Side-chain changes in a minibinder against a ubiquitin-like-conjugating enzyme

The target was a ubiquitin-like-conjugating enzyme from Clavispora lusitaniae, or possibly one domain of it.

Target sequence: MRKEDFNQTLPALHRRILLHLTSPEPFEILHNYVKSSANGDMYNMVQFQNGEDIIDISIVYHEIFEMPVLYFKVNGSLDYPGPYGDLEIHPLLDVPYLMCHPCESESFLANISDKKTLYYLTGWFGIHLQLLFPDLQLRVPSSEDDDD

Starting binder sequence: SYLLIFKRLIRLVQQGYMLELVKQFAKGMLEKYSKKKPEAFKKFAEEAKKEAKEGKKEVKERKGFDPNDPIDKEILEIIEDLKELLEKLEKELQ

Backbone model:
Amino acid sequence: MRKEDFNQTLPALHRRILLHLTSPEPFEILHNYVKSSANGDMYNMVQFQNGEDIIDISIVYHEIFEMPVLYFKVNGSLDYPGPYGDLEIHPLLDVPYLMCHPCESESFLANISDKKTLYYLTGWFGIHLQLLFPDLQLRVPSSEDDDD
Amino acid sequence: SYLLIFKRLIRLVQQGYMLELVKQFAKGMLEKYSKKKPEAFKKFAEEAKKEAKEGKKEVKERKGFDPNDPIDKEILEIIEDLKELLEKLEKELQ
């Protein structure tokens, strides 16, 4: 995914998350934003309650892998028992986060067409969400082309 | 664990989530895993085929399942295609 396409598309994914992220547990969006750095680098933040957990997620572009990367915390902690969180510094907030490991995703998604950049970004998010938080689901509208 | 990833991908397919994208992701994962760690893949593939079989059964047992619905048909086809890919990759390793 090109950086320019990520920067243009992230606000649309962010709105989908706010509107369509669901859980079988009690669920509430607590805080959210989309921001641009001085260099025009886009990123988001979504903090939500899922049952007894408070989850922070942030989506950032990785220039070397040319793809999005998901950063997260659970209950303000970096102690995550799941298999897919690595301790990293958030590149725009400059504080520690857990990073969902990106390198296998890059190769598995390499053949997806860039024609539907929101399609790619939504699919990438849903897969990583399922890996980290299996009870969460992002509802997507019909798979028809006009869902942008 | 690749088996955990595969279980999660089957769940996404069962939910009708981004079906073509999830299918391509699953295919890419299976092909890469079979080449990089062929011995581990053989053991993984036995369990992954069980997951695919159970995944199809779960879809068919849903209250809202409709065998004539195009989306339900596509879900079952993708799970079967992934099972067939597992069998193909196992055969290539023998």

All structures and changes in binding were predicted computationally, and none was measured in the laboratory.

The first design changed leucine 21 to glutamate in the binder's second helix and was predicted to be a weaker binder than the starting sequence, which served as the baseline. Leu21 had rested against target Ile112, Tyr119 and Gly123. The variant could not be placed reliably, but a charge probably suited this largely nonpolar site poorly.

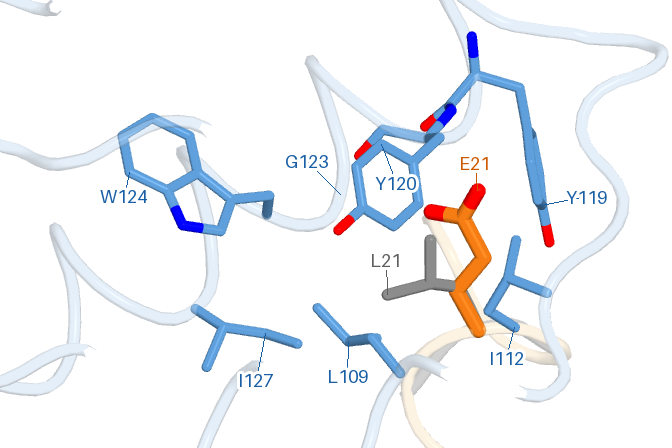
Leucine 21 to glutamate, overlaid on the baseline pose near target Ile112, Tyr119 and Gly123, with the old side chain gray, the new one orange and target residues blue. Throughout, dashed lines are the polar contacts of just the one model drawn; some don't hold up in repeat predictions, and the text doesn't count them.

Modeling suggested that, upon changing arginine 8 to tyrosine and arginine 11 to glutamate in the first helix, the binder lost affinity. Arg8 had contacted target Gln130, Leu131 and Pro134 and hydrogen-bonded to the Gln130 backbone, whereas Arg11 had only grazed the target. No dependable pose emerged, and the two effects could not be separated.

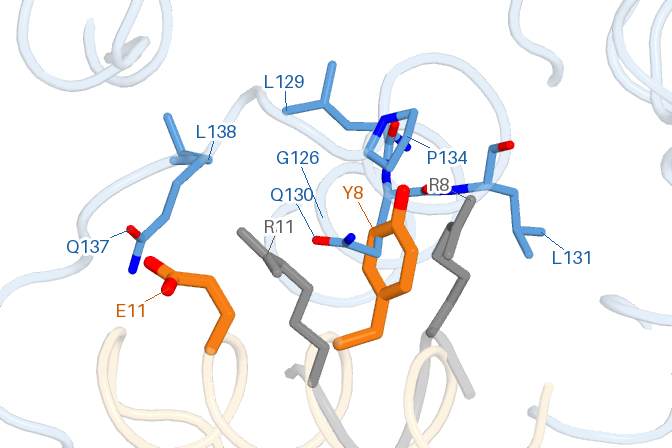
Arginine 8 to tyrosine and arginine 11 to glutamate, overlaid on the baseline pose near target Gln130, Leu131 and Pro134.

Relative to the baseline, a design changing leucine 12 to asparagine was predicted to bind worse. Leu12, in the first helix, had lain against target Ile127 and Gln130. The new contacts were uncertain, but a polar amide would plausibly cover the isoleucine less well.

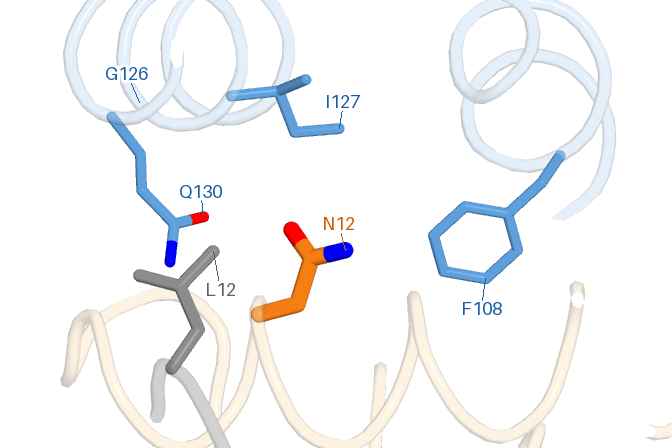
Leucine 12 to asparagine, near target Ile127 and Gln130.

Changing phenylalanine 25 to isoleucine weakened predicted binding. From the second helix, Phe25 had reached target Ser105, Phe108, Leu109 and Ile127. Although the variant's placement was unresolved, the result suggested that a smaller, branched hydrophobic group could not span this patch as the ring had.

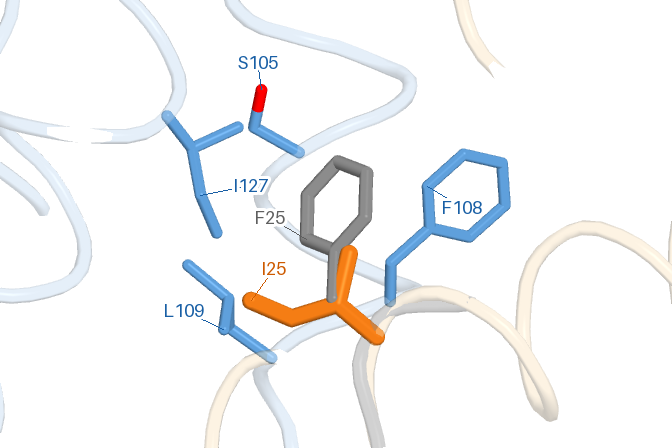
Phenylalanine 25 to isoleucine, overlaid on the baseline pose near target Phe108, Leu109 and Ile127.

When tyrosine 2 was changed to lysine and tyrosine 17 to aspartate, computed binding suffered. Tyr2, in the first helix, had touched target Glu104 and Phe108. Tyr17, in the following loop, had met target Gly126, Leu138 and Val140 and hydrogen-bonded to the Thr122 backbone. Losing either ring may have mattered, but there was no reliable pose to examine.

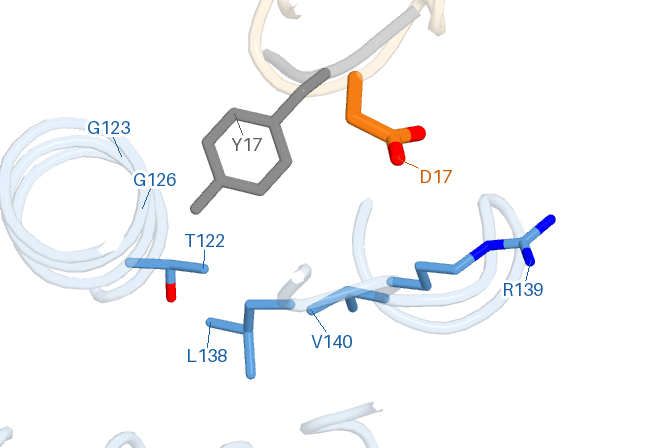
Tyrosine 17 to aspartate, near target Thr122, Leu138 and Val140.

The design changing isoleucine 5 to valine and leucine 12 to glutamate was a weaker predicted binder than the baseline. In the first helix, Ile5 had contacted target Leu131, and Leu12 target Ile127 and Gln130. The new arrangement was uncertain. As with asparagine, polarity at position 12 was a plausible cause, though the shorter valine may have contributed.

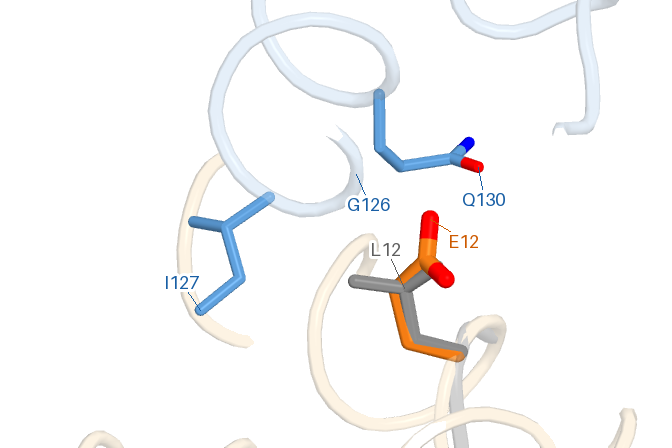
Leucine 12 to glutamate, overlaid on the baseline pose near target Ile127 and Gln130.

Upon changing arginine 8 to tryptophan, the binder lost affinity in the model. The variant had no well-defined position on the target. Both designs with a ring here had now fared worse in the predictions, suggesting that the surface around target Gln130, Leu131 and Pro134 better accommodated a slender, flexible side chain.

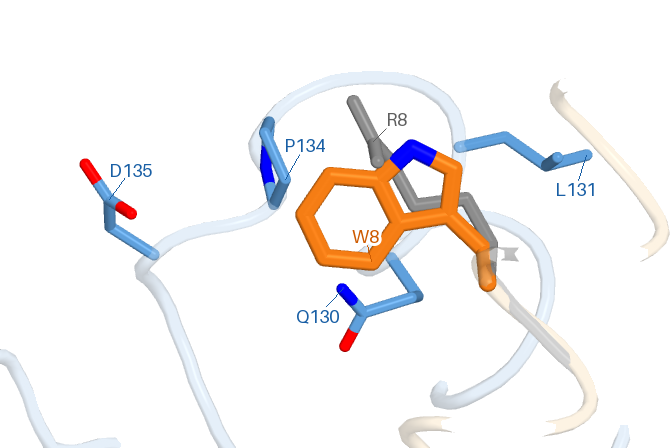
Arginine 8 to tryptophan, overlaid on the baseline pose near target Gln130, Leu131 and Pro134.

Relative to the baseline, still the starting sequence, a design changing leucine 4 to tyrosine and leucine 21 to phenylalanine was predicted to bind far better. In the first helix, Tyr4 kept the contact with target Tyr84 and added both packing and a hydrogen bond at Leu131, the latter to its backbone. Phe21 kept leucine's contacts and also reached target Leu109, Tyr120, Trp124 and Ile127, apparently filling the hydrophobic site more completely. The predicted gain came although binder Arg8 lost its hydrogen bond to target Gln130. Neither change could be credited alone, and both entered the baseline.

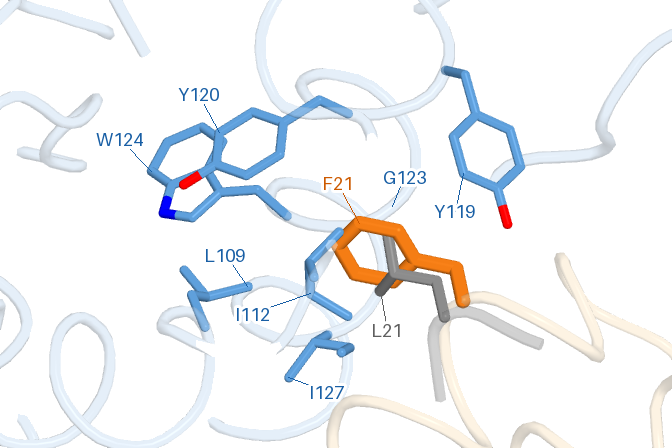
Leucine 21 to phenylalanine, near target Leu109, Tyr119, Tyr120, Trp124 and Ile127.

Changing tyrosine 17 to serine greatly weakened predicted binding. Serine only brushed target Leu138, Arg139 and Val140, giving up the ring's packing and the hydrogen bond to the target Thr122 backbone. Binder Arg11 also lost contact with target Gln130. A hydroxyl seemed insufficient in this loop without the ring to carry it across the interface.

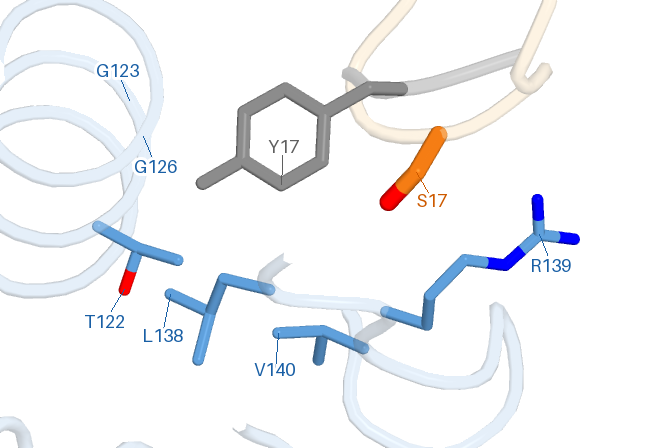
Tyrosine 17 to serine, near target Thr122, Leu138 and Val140.

With glycine 28 changed to serine, computed binding improved. Glycine, in the second helix, had scarcely reached target Phe108 and Asn111, whereas serine sat against Phe108. The small side chain probably filled a gap and may also have steadied the helix. This design became the baseline.

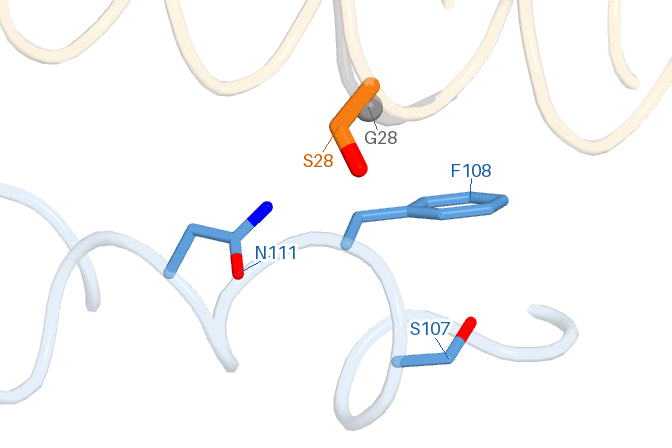
Glycine 28 to serine, near target Phe108 and Asn111.

The methionine 29 to leucine design, set against that baseline, was predicted to be a weaker binder. Met29, in the second helix, had leaned on target Phe108, but leucine merely skimmed target Cys103. Elsewhere, binder Phe21 exchanged target Leu109 and Ile112 for Phe108, and binder Tyr2 lost Phe108, while binder Ile5 and Gln24 gained contacts. The branched side chain may have lacked methionine's reach and shifted the surrounding fit.

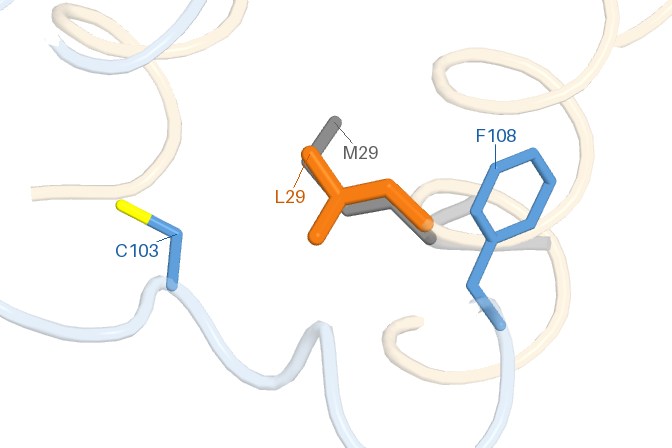
Methionine 29 to leucine, near target Cys103 and Phe108.

Modeling suggested that, upon changing lysine 32 to histidine, the binder gained affinity. Lys32, in the second helix, had touched target Ser107 and Phe108. Histidine kept the Phe108 contact and traded Ser107 for target Glu104, with which it formed a hydrogen bond. Its polar ring seemed to suit both the aromatic and the acidic neighbor, and the change was carried forward.

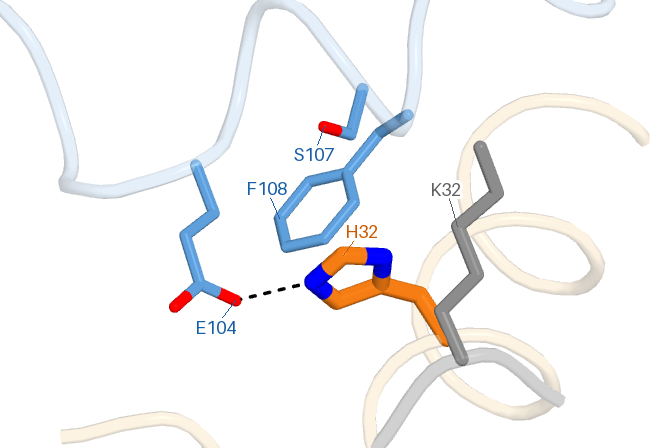
Lysine 32 to histidine, near target Glu104, Ser107 and Phe108.

Relative to the updated baseline, a design changing leucine 9 to phenylalanine was expected to bind far worse. Both side chains contacted target Ile127 from the first helix, while binder Tyr2 lost its contact with target Phe108. The ring may have crowded the interface, but the contacts did not explain so large a loss.

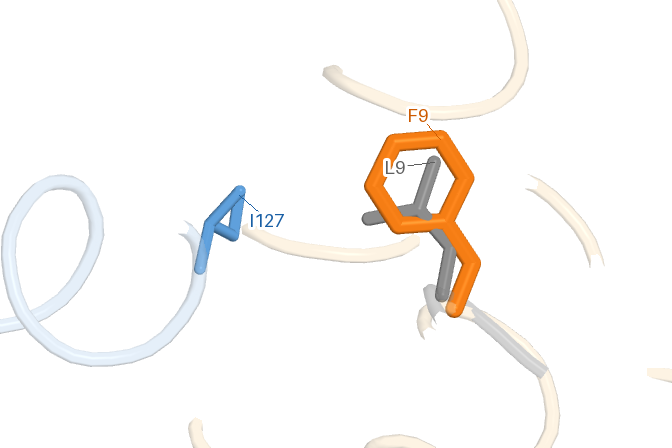
Leucine 9 to phenylalanine, near target Ile127.

Changing tyrosine 17 to valine and phenylalanine 25 to tyrosine sharply weakened modeled binding. Val17 lost the hydrogen bond to target Thr122 and made only glancing contacts, while Tyr25 retained target Phe108, Leu109, Ile112 and Ile127. Nearby contacts shifted, and new hydrogen bonds from binder Gln15 to target Gln137 and Arg139 did not compensate. The earlier serine result pointed to the loss of Tyr17, although a cost from the added hydroxyl at position 25 could not be excluded.

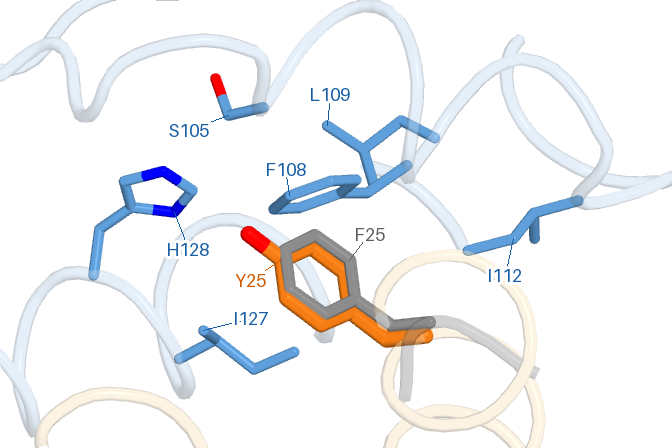
Phenylalanine 25 to tyrosine, near target Phe108, Leu109, Ile112 and Ile127.

When histidine 32 was changed to serine, predicted binding suffered. Serine still touched target Phe108 but lost both the packing and the hydrogen bond with target Glu104, and binder Phe25 parted from target Ile112. This supported the inference that histidine helped by reaching Glu104, and His32 was retained.

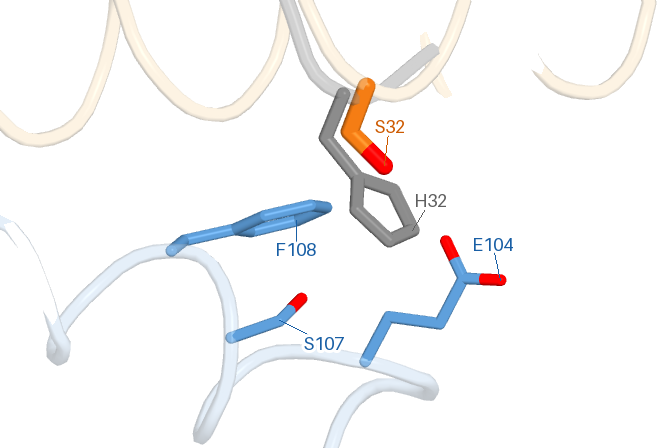
Histidine 32 to serine, near target Glu104, Ser107 and Phe108.

The best design overall combined leucine 4 to tyrosine, leucine 21 to phenylalanine, glycine 28 to serine and lysine 32 to histidine. It was predicted to bind far better than the start, with a confidently modeled interface. In that complex, binder Ser28 also hydrogen-bonded to the backbone of target Phe108, and binder Tyr2 to target Glu104.

Final binder sequence: SYLYIFKRLIRLVQQGYMLEFVKQFAKSMLEHYSKKKPEAFKKFAEEAKKEAKEGKKEVKERKGFDPNDPIDKEILEIIEDLKELLEKLEKELQ

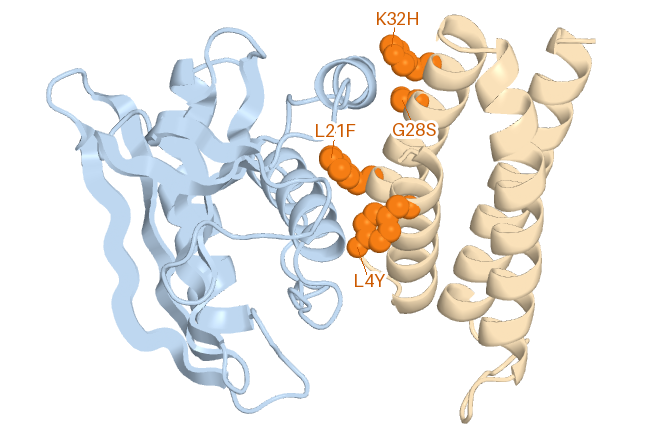
The whole final complex, with the target pale blue, the binder pale orange and side chains that differ from the start as orange spheres.

Overall, the predictions favored hydrophobic coverage of the target helices bearing Phe108 and Ile127, with hydrogen bonds around it. On the binder, this meant phenylalanine at 25, leucines at 9 and 12, methionine at 29, and phenylalanine at 21 together with tyrosine at 4, a pair tested only jointly. Tyrosine at 17 appeared especially important, supplying both packing and a bond to the target backbone. The predictions also favored a flexible arginine at 8, a small serine at 28 and a histidine at 32 that reached target Glu104. They disfavored polar groups at 12, a negative charge at 21, smaller replacements for the rings at 17, 25 and 32, a branched leucine at 29, and aromatic bulk at 8 or 9.